Biochemist: The target is a bacterial DUF1499 domain-containing protein.

Target sequence: MVFAGKRPNNLGVSNGKLASCPNSPNCVSSQSADAAHKIAPLTFTSSPQEAMPAAGFAYANLKEIILSLPRTKIITESQDYLYAEFKSALLGFVDDVEFYLDRNANTIQVRSASRLGQSDLGVNRQRIETIRAKLK

Starting binder: MDKETKKLVAFVEHVKDNNPPEKEIEEQIEKFAEEGLLDLFAAALEEYGPGRGSKAADVVKRLLKKKFEQ

The predicted pose of the binder on its target:
Amino acid sequence: MVFAGKRPNNLGVSNGKLASCPNSPNCVSSQSADAAHKIAPLTFTSSPQEAMPAAGFAYANLKEIILSLPRTKIITESQDYLYAEFKSALLGFVDDVEFYLDRNANTIQVRSASRLGQSDLGVNRQRIETIRAKLK
Amino acid sequence: MDKETKKLVAFVEHVKDNNPPEKEIEEQIEKFAEEGLLDLFAAALEEYGPGRGSKAADVVKRLLKKKFEQ
């Protein structure tokens, strides 16, 4: 499909890091420093007493949350890494969304990036915020 | 929203609400292409455009696919 693009070859975790965002605005990453691409990582607290290991609890619930969202497909799943494709409703554009359970930081690092184009009208950021809201 | 995004959204809503003739849609897509706005138009269609399965959605999808394949 012409709008789906090609699955990138820079997916995964290397030295505790997801890939950086390109210059285009259609990418967010919790490990970016610049305001245009930066987004808060994910975490989950079941209660103040059980905050640790909060990221592990969030990660355990993440698959169900992702599968509750429309047009998603989980491609890779492991004990600390989850990669999903999100497909747009009309044209079939694909966004690649990665989650890395960073046990050292007690958080989930995230990257959400469109394969094609420049503009996403904030959809990658909105997706991560929707997932964050569902983890609460 | 900036001025360009408002213009695109307005046309997308026109397509959704009024199902204009295919030639009108094609001419506007050509203008957006000349302005470097095709990817922004595609994003606006996803957010504000006609529902999947409608005649208007099928027309605009076909015309966009043709343009991206050029």

Structural biologist: All structures and outcomes here are computed predictions, untested by experiment.

Biochemist: What do the binder swaps L8A, A57M and F68L do to binding?

Structural biologist: They weaken predicted binding, so the starting design remains the incumbent, our best so far. M57 rests against target L90, which alanine only grazed, and L68 still meets target F3. Target L91 trades binder L64 for L45, while position 8 has no steady contact either way. No single swap can be blamed.

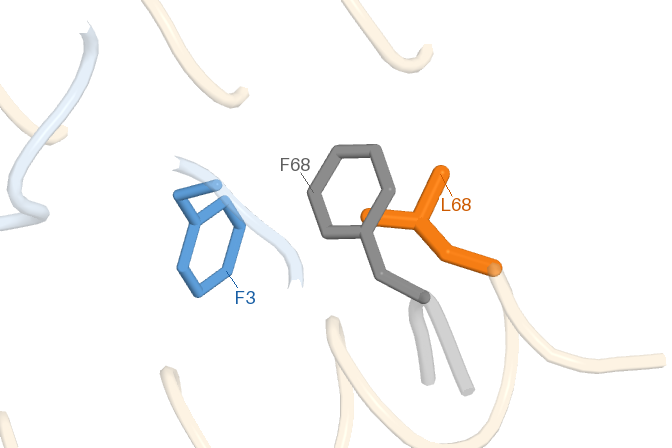
F68L beside target F3, with the old side chain gray, the new one orange and target residues blue. Here and below, any dashes link polar atoms that lie close in one sampled model; the text follows the consensus of the predictions, so the two can differ.

Biochemist: After V60L, K61L and L64V, does binding go down?

Structural biologist: Yes, it is predicted to fall sharply, with no reliable placement on the target. In the incumbent, K61 and L64 both touch target L91, while V60 has no steady partner. Reshaping this helix face may spoil the fit around L91.

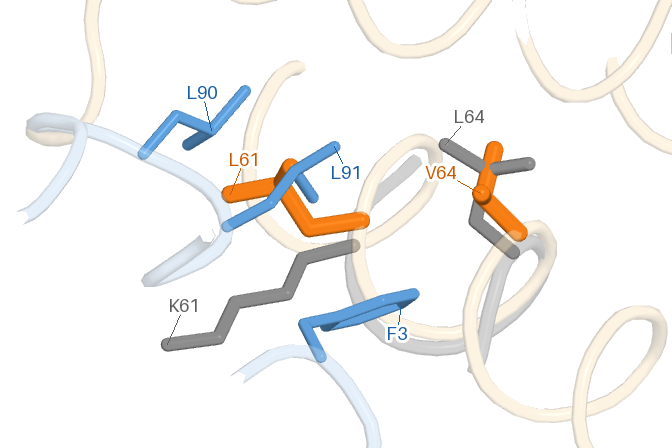
K61L and L64V, overlaid on the incumbent's pose, near target F3, L90 and L91.

Biochemist: Does R52A leave affinity intact?

Structural biologist: No, predicted affinity drops. This loop arginine only brushes target A89, and alanine makes no steady contact. Elsewhere, the binder's fourth helix gains contacts, but D39 loses some with target Q118 and S119, and A42 leaves target F93. The effect may be indirect, through a shift in how the binder sits.

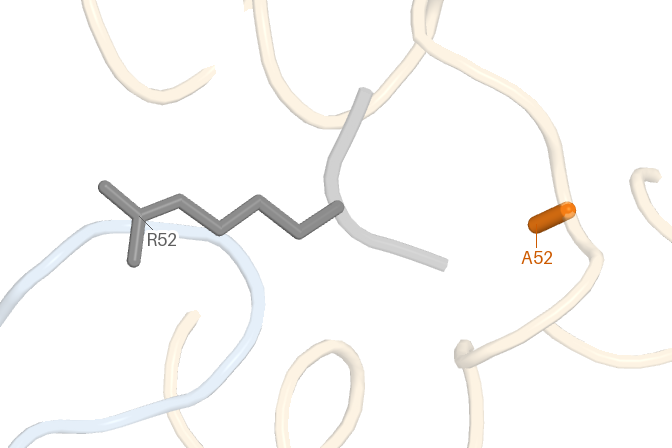
R52A, with the earlier binder overlaid on the new pose.

Biochemist: Is L40D an improvement over the incumbent?

Structural biologist: No, it is a large predicted step backward, without a dependable bound structure. L40, on the binder's third helix, lies against target S119 and L121. A short, charged aspartate is probably a poor partner for that target leucine.

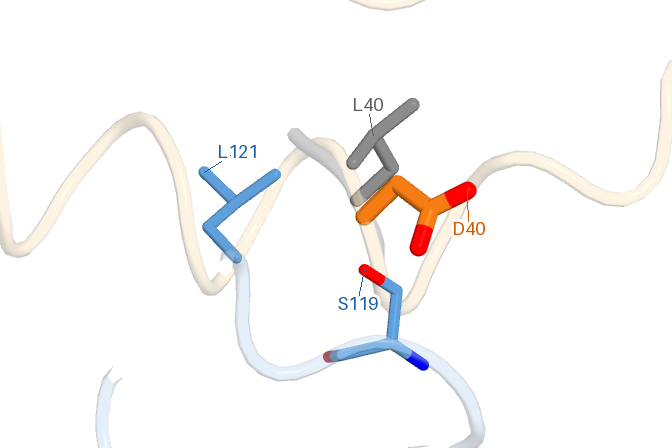
L40D beside target S119 and L121.

Biochemist: What does L64R do to binding?

Structural biologist: It greatly weakens predicted binding, and the binder's position becomes uncertain. L64 makes a hydrophobic contact with target L91, where a long, charged arginine is likely hard to accommodate.

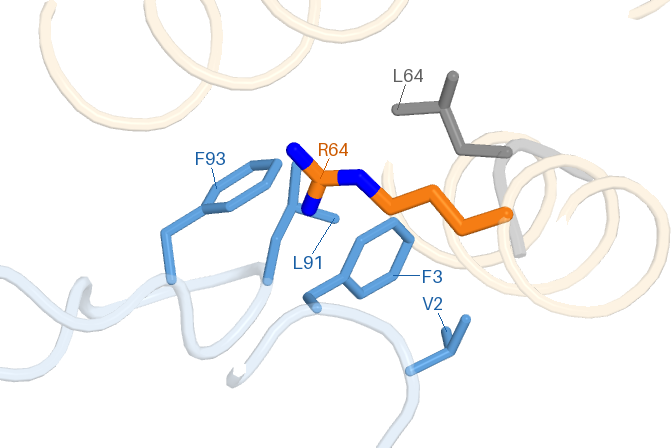
L64R, overlaid on the incumbent's pose, near target V2, F3, L91 and F93.

Biochemist: Does binding go down after L64I?

Structural biologist: No, it is predicted to stay level. Isoleucine keeps the contact with target L91, and binder E69 picks up target V2. Similar size and hydrophobicity seem sufficient here. The incumbent keeps its leucine.

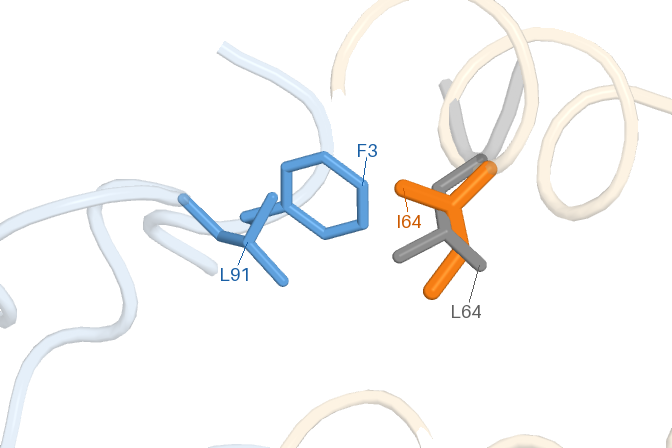
L64I beside target F3 and L91.

Biochemist: Does F68K leave affinity intact?

Structural biologist: No, computed affinity drops steeply, and no convincing complex emerges. Binder F68 sits against target F3. Lysine replaces an aromatic ring with a flexible, charged chain, which probably suits that nonpolar patch badly.

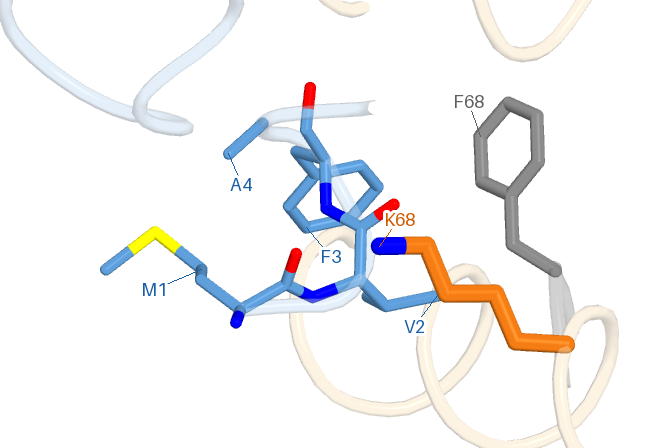
F68K, overlaid on the incumbent's pose, near target M1, V2, F3 and A4.

Biochemist: Is the variant with D39L, L40T and E46T an improvement?

Structural biologist: No, it is a major predicted setback, with no trustworthy placement. In the incumbent, D39 hydrogen-bonds to the target backbone at Q118 and S119, and L40 touches target S119 and L121. E46 hydrogen-bonds to target S88 and the backbone of A89, L90 and L91. All those interactions are at stake together, so I cannot single out a cause.

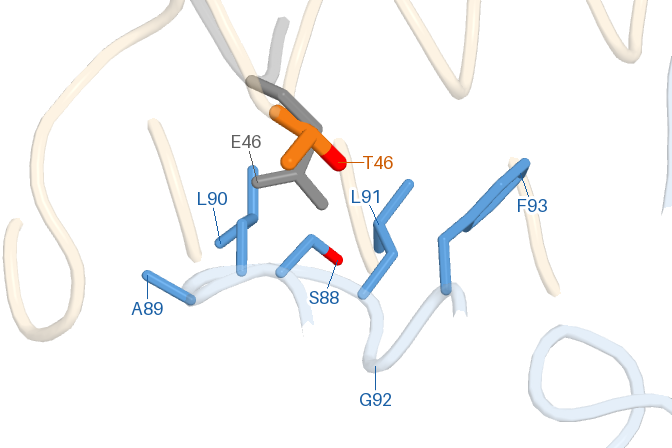
E46T beside target residues S88 through F93.

Biochemist: What do A43W, E46R and K65V do to binding?

Structural biologist: They severely weaken modelled binding, leaving the complex poorly defined. Originally, A43 lies against target D120 and L121, and K65 against target V2 and F3. Tryptophan might crowd its site, and arginine cannot accept hydrogen bonds as E46 does, but this trial does not separate the swaps.

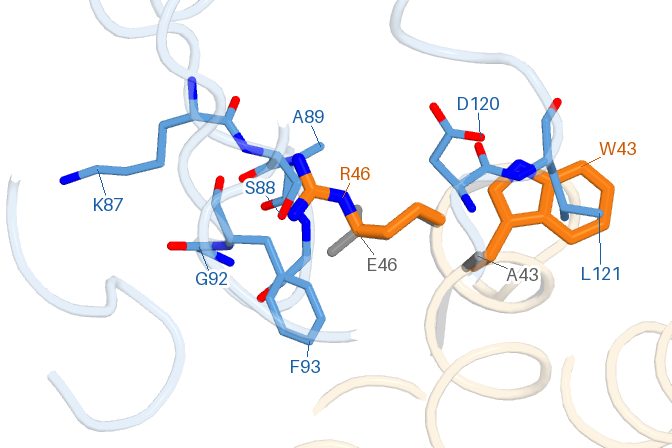
E46R and A43W, overlaid on the incumbent's pose, near target residues including S88, A89, L90, D120 and L121.

Biochemist: After K65S, does binding go down?

Structural biologist: No, predicted binding holds level, and the incumbent stays. Serine keeps the contact with target F3 but loses V2. Binder E69 reaches target V2 instead, and L64 gains target F3, so neighbors may compensate.

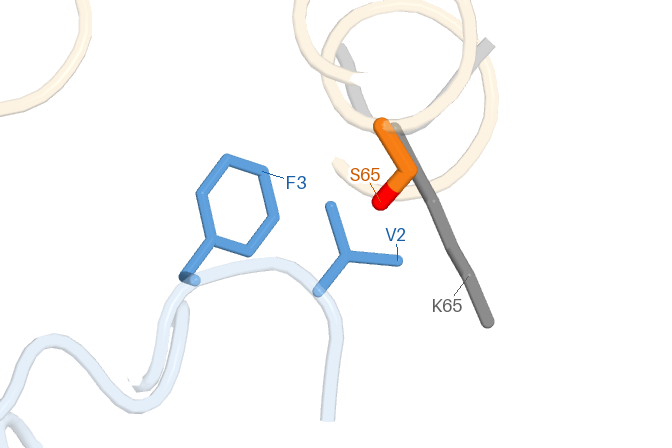
K65S beside target V2 and F3.

Biochemist: Does E46N leave affinity intact?

Structural biologist: No, predicted affinity plunges, and the binder has no reliable seat. Asparagine is shorter than glutamate and neutral. Backbone NH groups make a good nest for a carboxylate, so the target's S88 to L91 stretch may favor a negative charge.

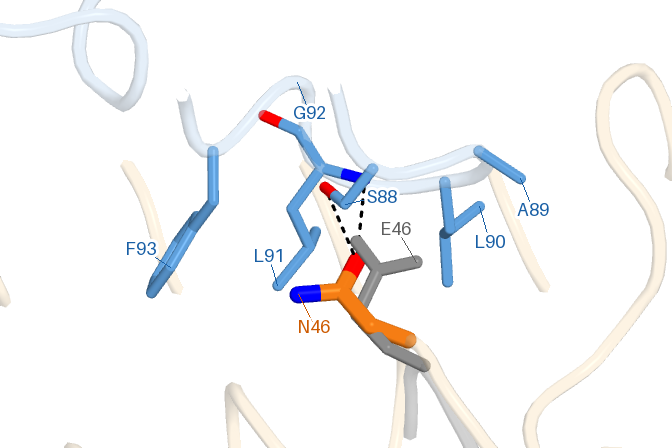
E46N beside target residues S88 through F93.

Biochemist: Is E47Q an improvement over the incumbent?

Structural biologist: Yes, a predicted improvement, and it becomes the incumbent. E47 has no steady target contact, whereas Q47 touches target L121 and hydrogen-bonds to the backbone of D120 and L121. An amide can donate as well as accept hydrogen bonds, and removing a negative charge near target D120 may also help.

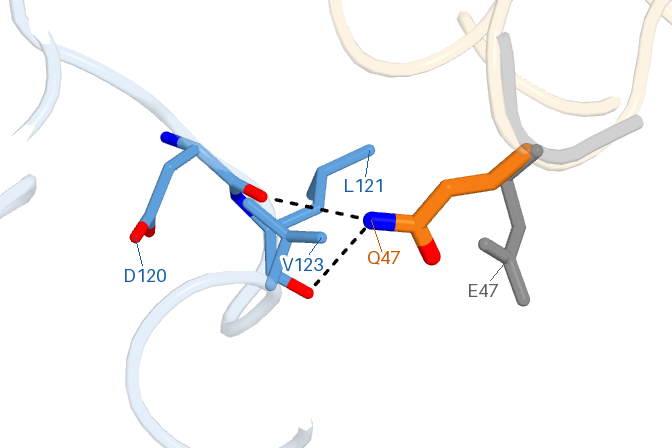
E47Q beside target D120, L121 and V123.

Biochemist: What do D39I, A43K and E46D do to binding?

Structural biologist: They greatly strengthen predicted binding, and all three join Q47 in the incumbent. I39 keeps the contact with target G117 but gives up aspartate's backbone hydrogen bonds. Position 43 leaves target D120 and L121, as lysine lies against F93 and hydrogen-bonds to the backbone of L116. D46 preserves glutamate's network with target S88 through L91, suggesting that charge matters more than length.

Elsewhere, binder A42 gains target F3, L40 loses target S119, and Q47 retains only its hydrogen bond to target L121. The credit belongs to the combination.

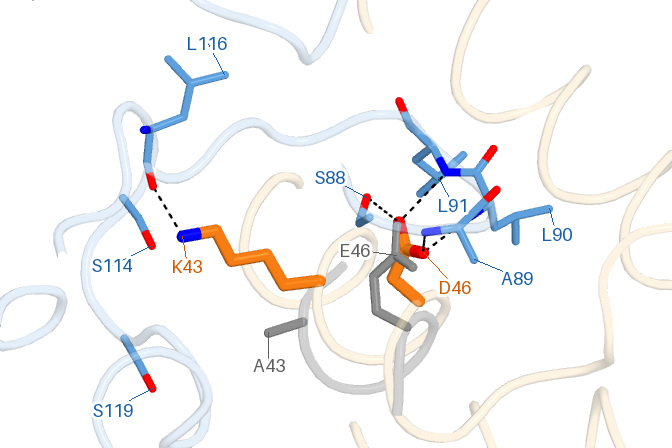
E46D and A43K among target S88 through L91, S114, L116 and S119.

Biochemist: Does binding go down after A57L?

Structural biologist: Yes, predicted binding goes down, so alanine stays. Both side chains touch target L90. Binder K43 and R52 gain contacts with target S119 and L90 respectively, but L64 loses target L91. That loss also appears in the trial containing A57M, so extra bulk here may nudge the fourth helix out of place.

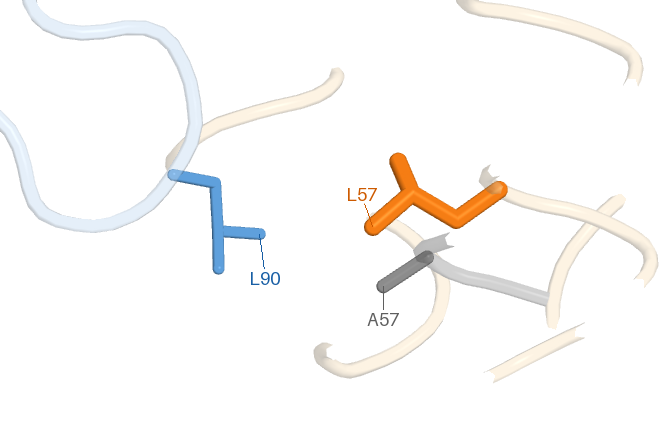
A57L beside target L90.

Biochemist: Do D46S, Q47I and E69L leave affinity intact?

Structural biologist: No, computed affinity drops sharply. S46 still hydrogen-bonds to target S88 but loses the backbone bonds to A89, L90 and L91. I47 exchanges a hydrogen bond for nonpolar contact with target L121 and V123, and L69 loses a faint touch on target V2. Binder K43 gains a bond to the backbone of target S119. Given E46N, I suspect the missing carboxylate, though it is not isolated here.

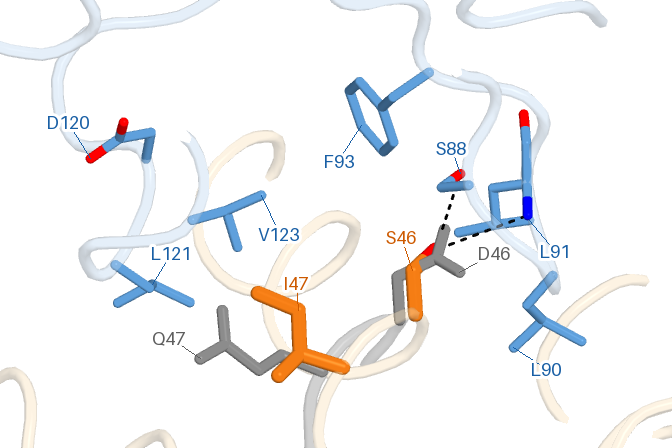
D46S and Q47I near target S88, L90, L91, F93, D120, L121 and V123.

Biochemist: Is I39A an improvement over the incumbent?

Structural biologist: No, it is a large predicted step backward. I39 rests on target G117, whereas alanine merely grazes target F93, and binder K43 loses its bond to the backbone of target L116. The larger side chain probably fills space beside the glycine and steadies its neighbors.

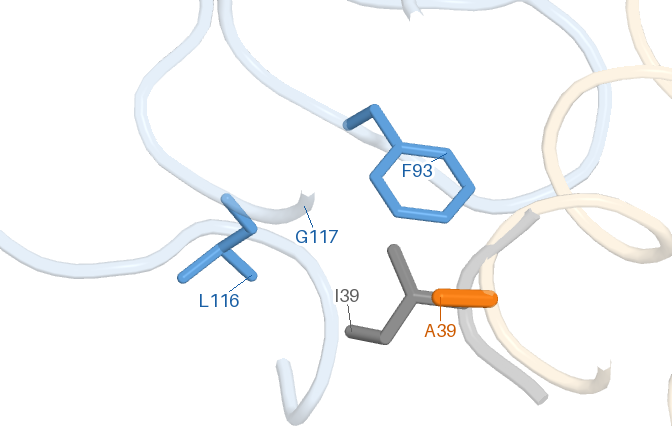
I39A beside target F93, L116 and G117.

Biochemist: What does A42G do to binding?

Structural biologist: It strengthens predicted binding and is carried forward. A42 touches target F3 and F93, while glycine only skims L91 and F93. However, binder L45 gains target L91, and L64 and K65 gain target F3. Glycine usually destabilizes a helix, but removing the methyl group may let the surrounding side chains settle closer.

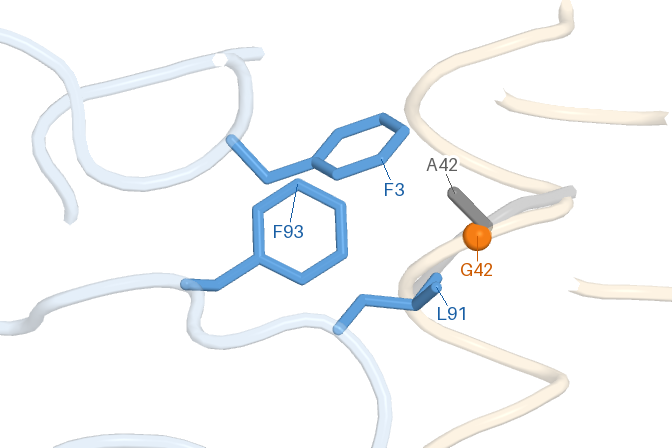
A42G beside target F3, L91 and F93.

Biochemist: Which design is best overall?

Structural biologist: The one carrying D39I, A42G, A43K, E46D and E47Q. It is predicted to bind far better than the start, with a confidently modelled interface.

Final binder: MDKETKKLVAFVEHVKDNNPPEKEIEEQIEKFAEEGLLILFGKALDQYGPGRGSKAADVVKRLLKKKFEQ

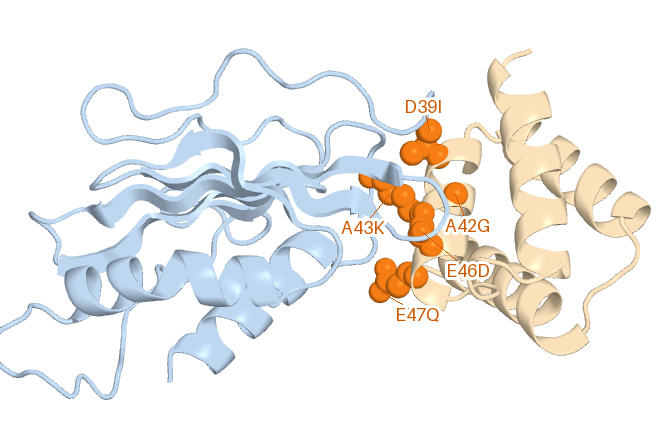
The final complex, with the target pale blue, the binder pale orange and side chains that differ from the start as orange spheres.

Biochemist: What does this target want from a binder?

Structural biologist: On the binder's third helix, the predictions favor a carboxylate at 46, aspartate or glutamate, to bond with target S88 and the backbone of A89 through L91. They favor isoleucine at 39 against target F93, L116 and G117, leucine at 40 against target L121, and glycine at 42. Lysine at 43, reaching target F93 and L116, belongs to the best combination. Glutamine is preferred to glutamate at 47, although it is not among the final design's main contacts.

On the fourth helix, they favor a small alanine at 57 against target L90, and hydrophobic residues at 64 and 68, ending with leucine and phenylalanine against target F3. Binder K61 lies along target L91 and bonds to the backbone of L90, while position 65 tolerates serine.

The predictions argue against losing the acid at 46, placing aspartate at 40 or positive charge at 64 or 68, enlarging 57, and trimming I39 or the loop residue R52 to alanine.